The starting design is a 114-residue nanobody modelled against the bacterial protein TonB. Every structure and binding outcome described here is a computational prediction, and none has been measured.

Target sequence: MQHAFHRALNVAAIAAAMALSQPVFAGNPIKRVDPVYPAEAARAGTTGYVEVEYSVGPDGKVTDVSVVDAKPGRVFVAAAVKAVKQWEFAPGESHGKVKLEFKL

Starting nanobody: QVQLVESGGGLVQVGGSLRLSCVVSGSTISNQEIGWYRQAPGKRREMVADIITPNYIDYAGSVKGRFTISRDNAKKTSYLQMNNVKPEDTGVYYCRLELLSPYWGQGTQVTVSS

The predicted pose of the binder on its target:
């Protein structure tokens, strides 16, 4: 019941984005994977963020990820990129940008 | 089946240069995190250089300015150019590919001698 309602909502929203002939910005992902908090950062109490841009291929999978900003430097980048690469969207080429926050 | 094969290791004099290669089969590398790690006897395996995304390359502080990681997507090969090598660069060098879980090669030995 909630799965069918959730599936229908996701399909409808993403299908509208597929109708555009202009550069398409991705909506919400159908499948979202949260980044794994790096263990050393968690122990040290380190917080921060990573901002990435990404491309979505025709099959709805993330194809390219580019780092826009990260703080502190390299601490969270690999975790953020690994998570975003596992996101899935409705079929159709699109692009997106997201800021992933790492808070304890 | 994904396999990584390192080559190019050997004996090199202090201050010299060496180029390592990692050939990947069973997967593309163009959009994947690929990097080089090393392990000296009695020490933990450490990151040397890592291409996390095409626009984000990380280096260990001890090799920055001396080593350069690169790749050739058509040949499915990553390279580690080691310049101005030092005795502390001695160890087994491993290639790593991240595909949701890490894949490792079997390593290639680098020995820096005076």
């Amino acid at each position: 019941m909630q799965h069918a309602f959730h599936r229908a909502l996701n399909v409808a929203a993403i299908a509208a984005a597929m109708a555009l002939s202009q550069p398409v910005f991705a909506g919400n992902p159908i499948k979202r994977v949260d980044p794994v908090y790096p263990a050393e950062a968690a122990r040290a109490g380190t917080t921060g963020y990573v901002e990435v841009e990404y491309s979505v291929g025709p099959d709805g999978k993330v194809t390219d990820v580019s780092v826009v900003d990260a703080k502190p430097g390299r601490v969270f980048v690999a975790a953020a990129v690994k998570a975003v690469k596992q996101w899935e969207f409705a079929p159709g080429e699109s692009h997106g940008k997201v800021k992933l926050e790492f808070k304890l | 089946q994904v396999q990584l094969v390192e080559s190019g290791g050997g004996l090199v004099q202090v201050g010299g240069s060496l180029r390592l290669s990692c050939v990947v089969s069973g997967s593309t590398i163009s959009n994947q995190e690929i990097g080089w790690y090393r392990q000296a006897p009695g020490k933990r395996r450490e990151m040397v250089a890592d291409i996390i995304t095409p626009n984000y390359i990380d280096y260990a502080g001890s090799v920055k300015g001396r080593f350069t990681i690169s790749r050739d997507n058509a040949k499915k090969t990553s390279y580690l150019q080691m310049n101005n090598v030092k005795p502390e660069d001695t160890g087994v060098y491993y290639c790593r590919l991240e595909l949701l879980s890490p894949y490792w090669g079997q390593g290639t030995q680098v020995t820096v001698s005076s």

Residues are numbered sequentially along each chain, not by an antibody scheme. The nanobody sits across a strand and a helix of the target, with CDR2 making most of the contacts. Its Ile52, Thr53 and Tyr56 lie against a hydrophobic patch formed by the target's Val65, Val67, Val77, Ala78 and Val81, while its Asn55 hydrogen-bonds to the strand. On either side, the binder's Asp58 and Glu98 form salt bridges with the target's Arg74 and Lys82, respectively.

Each mutant carries one substitution and is compared with the incumbent, the best design so far, which is initially the starting nanobody.

## Leu100 in CDR3

What happens when Leu100Tyr puts an aromatic ring in CDR3?

Result: The modelled interaction gets weaker. Leucine rests against Gln86 on the target's helix, whereas tyrosine finds no stable contact. The binder's Asn55 also loses its hydrogen bond to the target's Ser66. The longer, stiffer side chain probably fits less well where leucine lies, and the starting design stays.

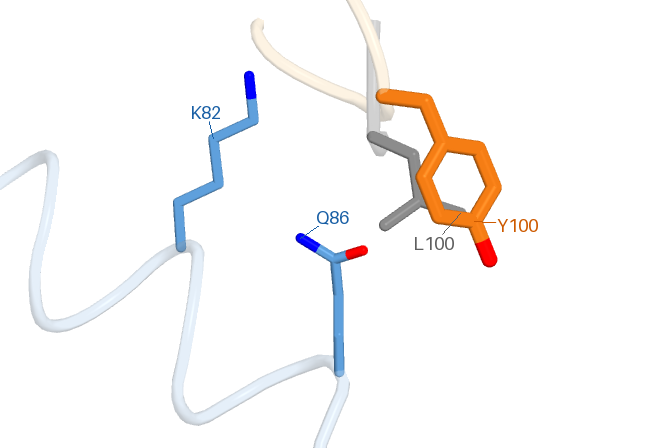
Leu100Tyr near the target's Lys82 and Gln86, with the old side chain in gray, the new one in orange and target residues in blue. The close-ups each come from a single predicted structure, whose polar contacts are dashed; only those that persist from model to model count as bonds in the text.

## Asn31 in CDR1

How does Asn31Gln, which lengthens an amide side chain by one carbon, compare?

Result: Predicted binding is essentially unchanged. Both residues hydrogen-bond through their backbone to the target's Lys85, and glutamine also reaches the target's Asp64. Meanwhile, the bond between the binder's Asn55 and the target's Ser66 disappears. An extra hydrogen bond need not bring a net gain, and Asn31 is kept.

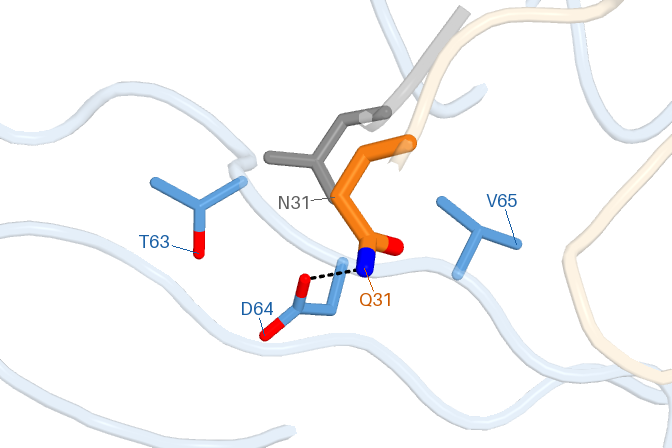
Asn31Gln beside the target's Thr63, Asp64 and Val65.

## Tyr56 in CDR2

What does Tyr56Arg do by exchanging a ring for a flexible, positive side chain?

Result: The mutant underperforms badly in silico and is dropped. Tyrosine lies against the target's Val67, Arg74 and Val77 and hydrogen-bonds to the backbone of Gly73 and Arg74. With arginine, no reliable binding arrangement emerges. Losing the flat ring is a likely cause, and a positive charge beside Arg74 may add to the cost.

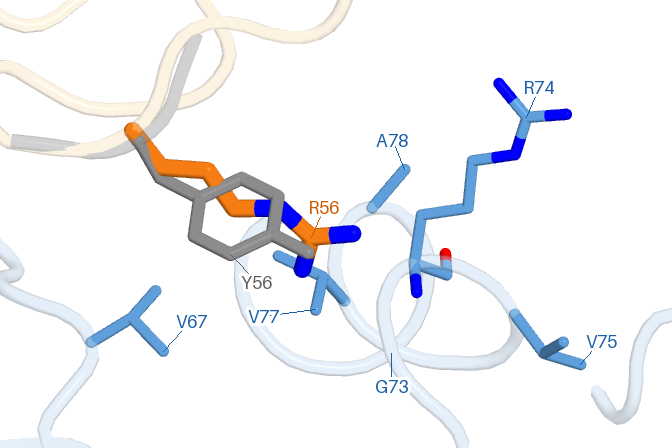
Tyr56Arg overlaid on the incumbent's pose, with the target's Val67, Gly73, Arg74, Val75, Val77 and Ala78.

## Thr53 in CDR2

What is the effect of Thr53Pro?

Result: The modelled interaction gets much weaker, so threonine stays. It nestles against the target's Val65 and Val81, while the proline mutant cannot be placed with confidence. Proline restricts the backbone and lacks an amide hydrogen, so it may distort the loop as well as change the fit against the valines.

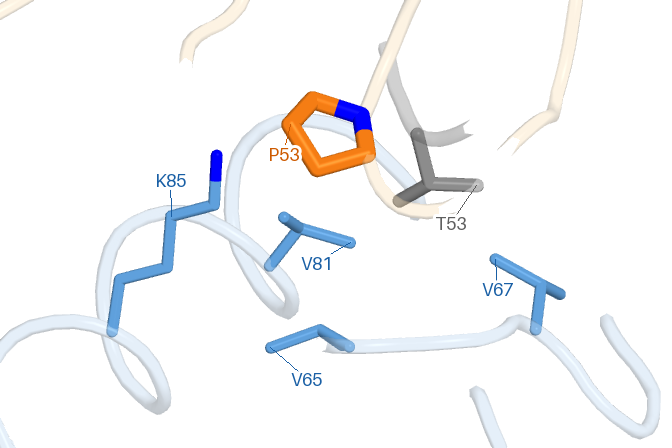
Thr53Pro overlaid on the incumbent's pose, near the target's Val65, Val67, Val81 and Lys85.

## Asp58 in CDR2

How does the nanobody respond to Asp58Asn, which keeps the shape but removes the charge?

Result: It underperforms in silico, and the incumbent stands. Aspartate lies against the target's Arg74 and forms a salt bridge with it. With asparagine, the position of the nanobody becomes uncertain. A plausible reading is that Arg74 benefits from a negative partner, which a neutral amide cannot supply.

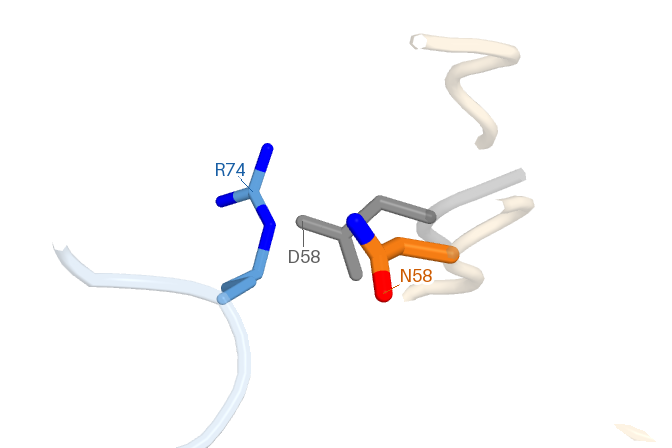
Asp58Asn next to the target's Arg74.

## Asn55 in CDR2

What follows from Asn55Leu, a hydrophobic replacement of similar size?

Result: Predicted binding weakens sharply, and the substitution is discarded. Asparagine touches the target's Ser66 and hydrogen-bonds both to it and to the backbone of Val67. The leucine mutant has no dependable pose. Its side chain cannot form hydrogen bonds, which probably leaves the edge of the target's strand without a polar partner.

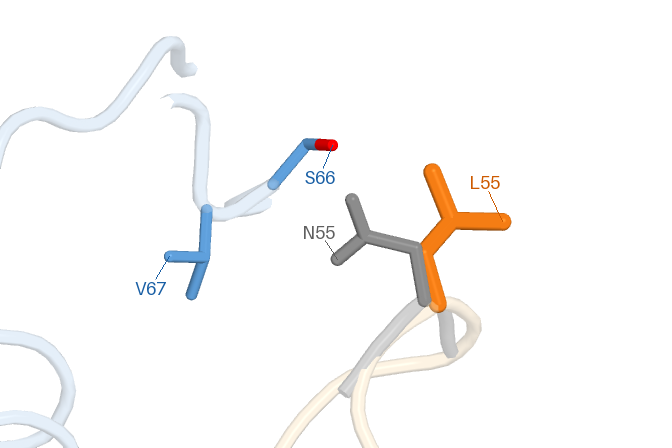
Asn55Leu overlaid on the incumbent's pose, beside the target's Ser66 and Val67.

## Histidine at position 53

What does Thr53His change by bringing an imidazole ring to this site?

Result: This mutant falls far behind the incumbent in silico. Threonine's contacts with the target's Val65 and Val81 give way to an unresolved binding mode. Histidine is larger and may not fit. Taken with proline, it suggests that the site needs both a compact side chain and an undisturbed loop, so Thr53 remains.

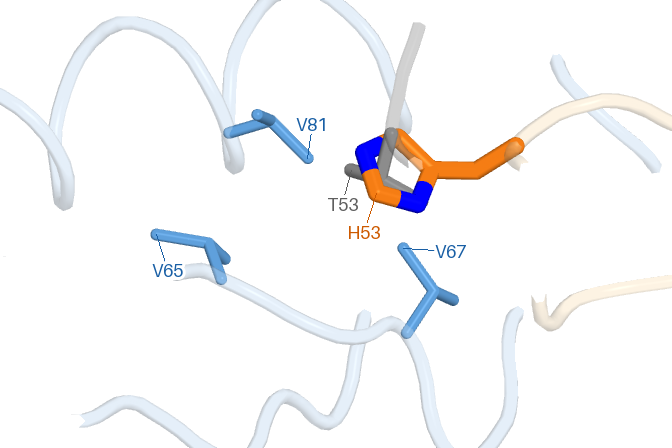
Thr53His among the target's Val65, Val67 and Val81.

## Pro54 in CDR2

How does Pro54Asp fare, replacing a rigid residue with an acidic one?

Result: The modelled interaction gets stronger, and this mutant becomes the incumbent. Proline only grazes the target's Val65, and aspartate has no persistent target contact, so the contacts do not explain the gain. Greater loop freedom or attraction to the target's basic residues might contribute. The binder's Asn55 loses its hydrogen bond to the target's Ser66 here too, which suggests that this bond is dispensable.

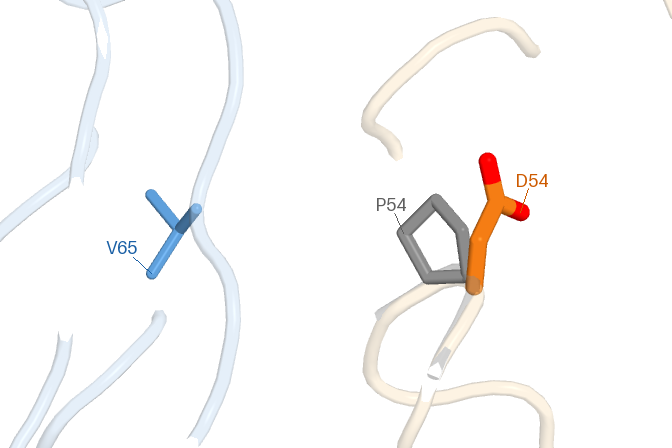
Pro54Asp near the target's Val65.

## Phenylalanine at position 56

With Asp54 in place, what happens when Tyr56Phe removes the ring's hydroxyl?

Result: The two designs perform about equally in silico. Phenylalanine keeps the contacts with the target's Val67, Arg74 and Val77 but gives up the hydrogen bond to the backbone of Gly73. The ring therefore seems to matter more than the hydroxyl. With no clear gain, Tyr56 stays.

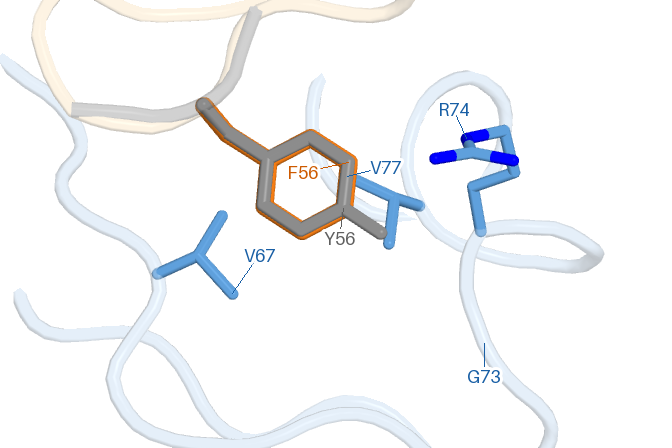
Tyr56Phe with the target's Val67, Gly73, Arg74 and Val77.

## Glu33 in CDR1

What comes of Glu33His, which trades an acid for a mostly neutral ring?

Result: The mutant outperforms the incumbent in silico and takes its place, carrying Glu33His/Pro54Asp. Glutamate and histidine both make only glancing contact with the target's Ala78 and Lys85, so no new contact accounts for the improvement. One possibility is that histidine is easier to shield from water beside the helix than a charged carboxylate.

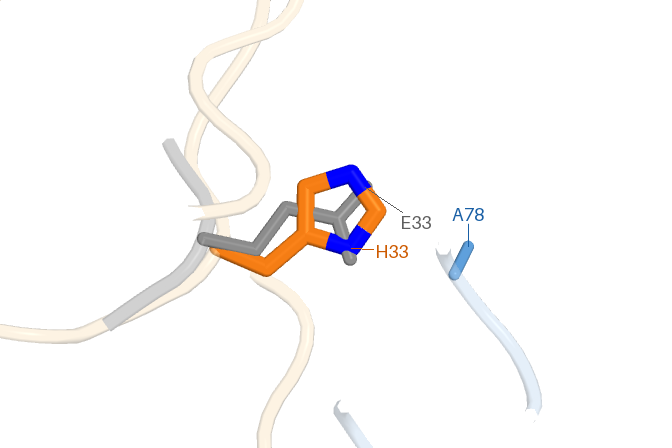
Glu33His near the target's Ala78.

## Position 56 alongside His33

How does Tyr56Phe behave in the Glu33His/Pro54Asp background?

Result: The modelled interaction holds about steady. Either ring lies against the target's Val67, Arg74 and Val77, and in this incumbent tyrosine already lacks the hydrogen bond to Gly73. The mutant also loses a close approach between the binder's Lys64 and the target's Arg74, both positive, without evident benefit. Tyrosine is retained.

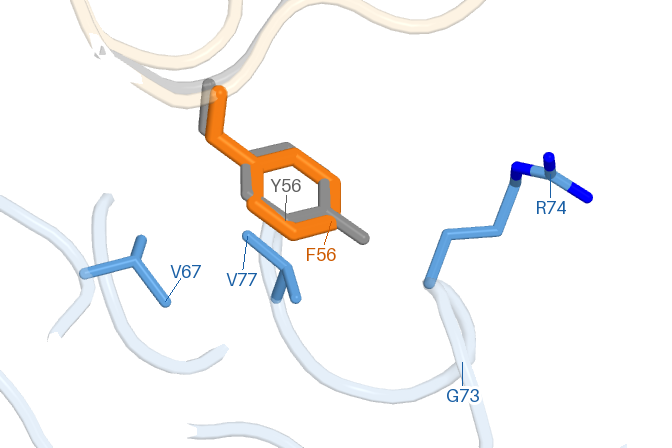
Tyr56Phe in the His33 background, with the target's Val67, Gly73, Arg74 and Val77.

## Histidine at position 55

What does Asn55His do, given that both side chains are polar?

Result: A large drop in predicted binding follows, and Asn55 is kept. Histidine still touches the target's Ser66 but loses asparagine's hydrogen bond to the backbone of Val67. Since the leucine side chain cannot make that bond either, the site appears to need a polar group with the right reach and direction.

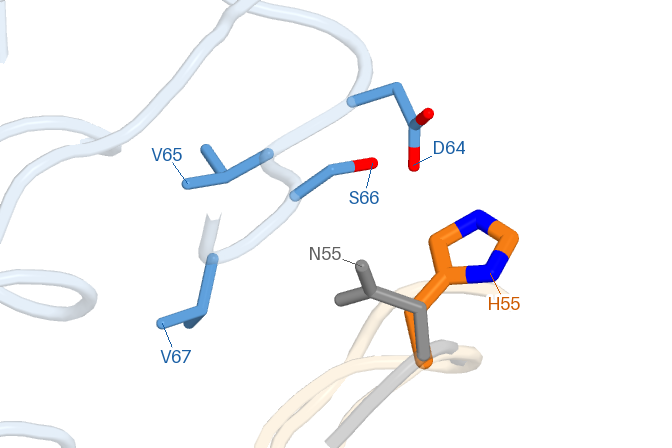
Asn55His along the target's Asp64, Val65, Ser66 and Val67.

## Leucine at position 56

How does Tyr56Leu, hydrophobic but not aromatic, compare with the incumbent?

Result: It underperforms by a wide margin in silico and is set aside. Tyrosine covers the target's Val67, Arg74 and Val77, but with leucine no trustworthy pose is found. Phenylalanine is tolerated while leucine and arginine are not, which points to a need for a broad, flat ring.

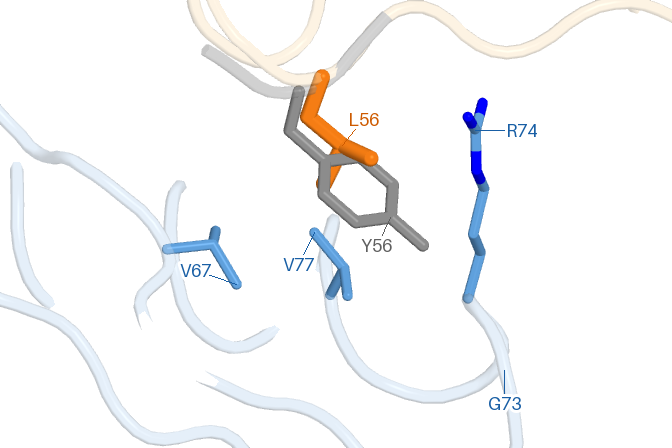
Tyr56Leu with the target's Val67, Gly73, Arg74 and Val77.

## Glu98 in CDR3

What happens when Glu98Asp shortens the side chain but keeps its charge?

Result: The modelled interaction gets weaker, leaving the incumbent in place. Aspartate preserves the salt bridge with the target's Lys82 but no longer lies snugly against that lysine. Glutamate's extra methylene probably supplies useful packing and an easier reach.

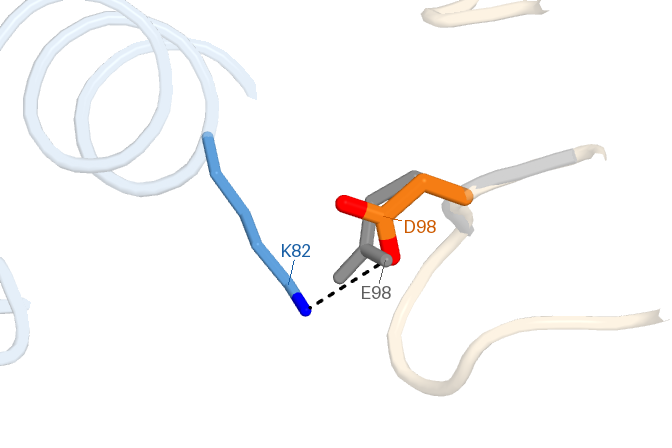
Glu98Asp beside the target's Lys82.

## Ile52 in CDR2

What is the consequence of Ile52Pro?

Result: Predicted binding is far weaker, and isoleucine stays. It sits against Val77, Ala78 and Val81 on the target's helix, whereas the proline mutant has no well-defined placement. Proline likely covers less of this hydrophobic surface and may also bend the backbone leading into the loop.

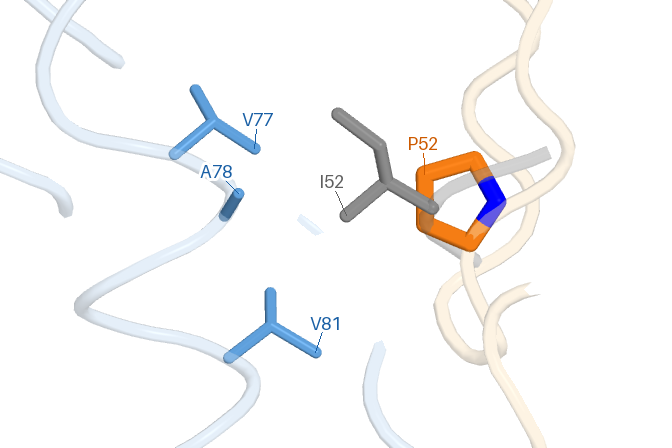
Ile52Pro overlaid on the incumbent's pose, facing the target's Val77, Ala78 and Val81.

## Glycine at position 58

What does Asp58Gly do by removing the side chain altogether?

Result: The modelled interaction gets stronger, and the mutant becomes the incumbent. Glycine scarcely touches the target's Arg74, so the old salt bridge is gone, but the binder's Asp50 now forms one with that arginine. The binder's Lys64 is also no longer close to its like charge. Glycine may open room for Arg74 to reach Asp50, whereas asparagine, tried in the starting background, removes the charge without freeing the space.

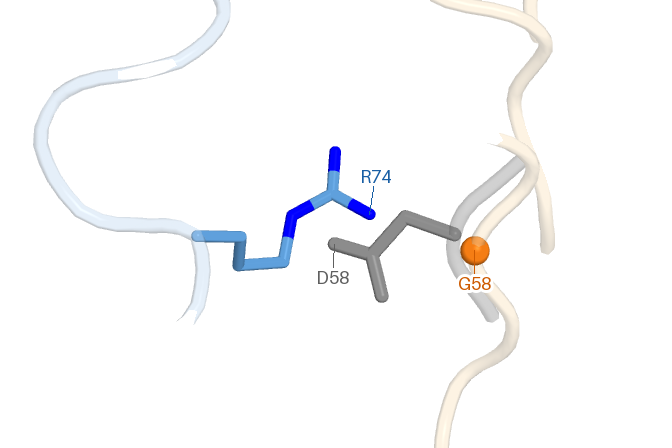
Asp58Gly next to the target's Arg74.

## The resulting design

The best design overall is Glu33His/Pro54Asp/Asp58Gly. It far outperforms the starting nanobody in silico, and its interface is predicted with confidence.

Final sequence: QVQLVESGGGLVQVGGSLRLSCVVSGSTISNQHIGWYRQAPGKRREMVADIITDNYIGYAGSVKGRFTISRDNAKKTSYLQMNNVKPEDTGVYYCRLELLSPYWGQGTQVTVSS

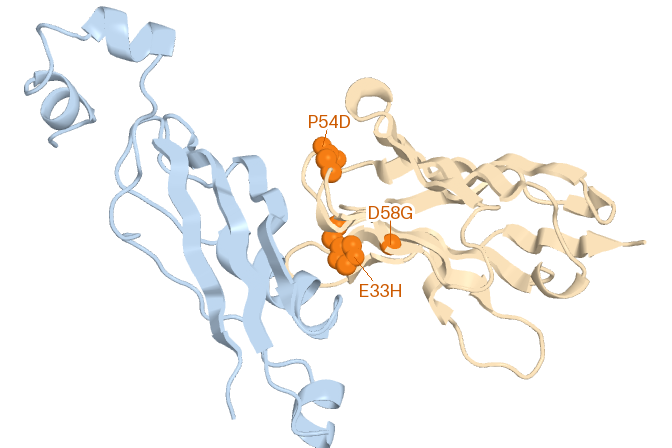
The final complex, with TonB in pale blue, the nanobody in pale orange and the side chains that differ from the start as orange spheres.

## What this target wants from a binder

The predictions favor a CDR2 that fits closely over the target's valine-rich patch. That means hydrophobic Ile52 against the helix, compact Thr53 against Val65 and Val81, and tyrosine or phenylalanine at position 56. Beside them, the small amide of the binder's Asn55 suits the backbone of the target's Val67.

They also favor acidic partners for the target's basic residues: the binder's Glu98 for Lys82, and its Asp50 for Arg74 when position 58 is glycine. At the margins of the final model, the binder's Asn31 and Gln32 hydrogen-bond to the target's Lys85, and its Leu100 rests on Gln86. His33 and Asp54 are preferred in the binder, though their contacts do not show why.

The binder changes to avoid, according to these predictions, are proline at 52 or 53, histidine at 53 or 55, leucine at 55, and leucine or arginine at 56. Asparagine at 58, aspartate at 98 and tyrosine at 100 carry smaller but clear predicted costs.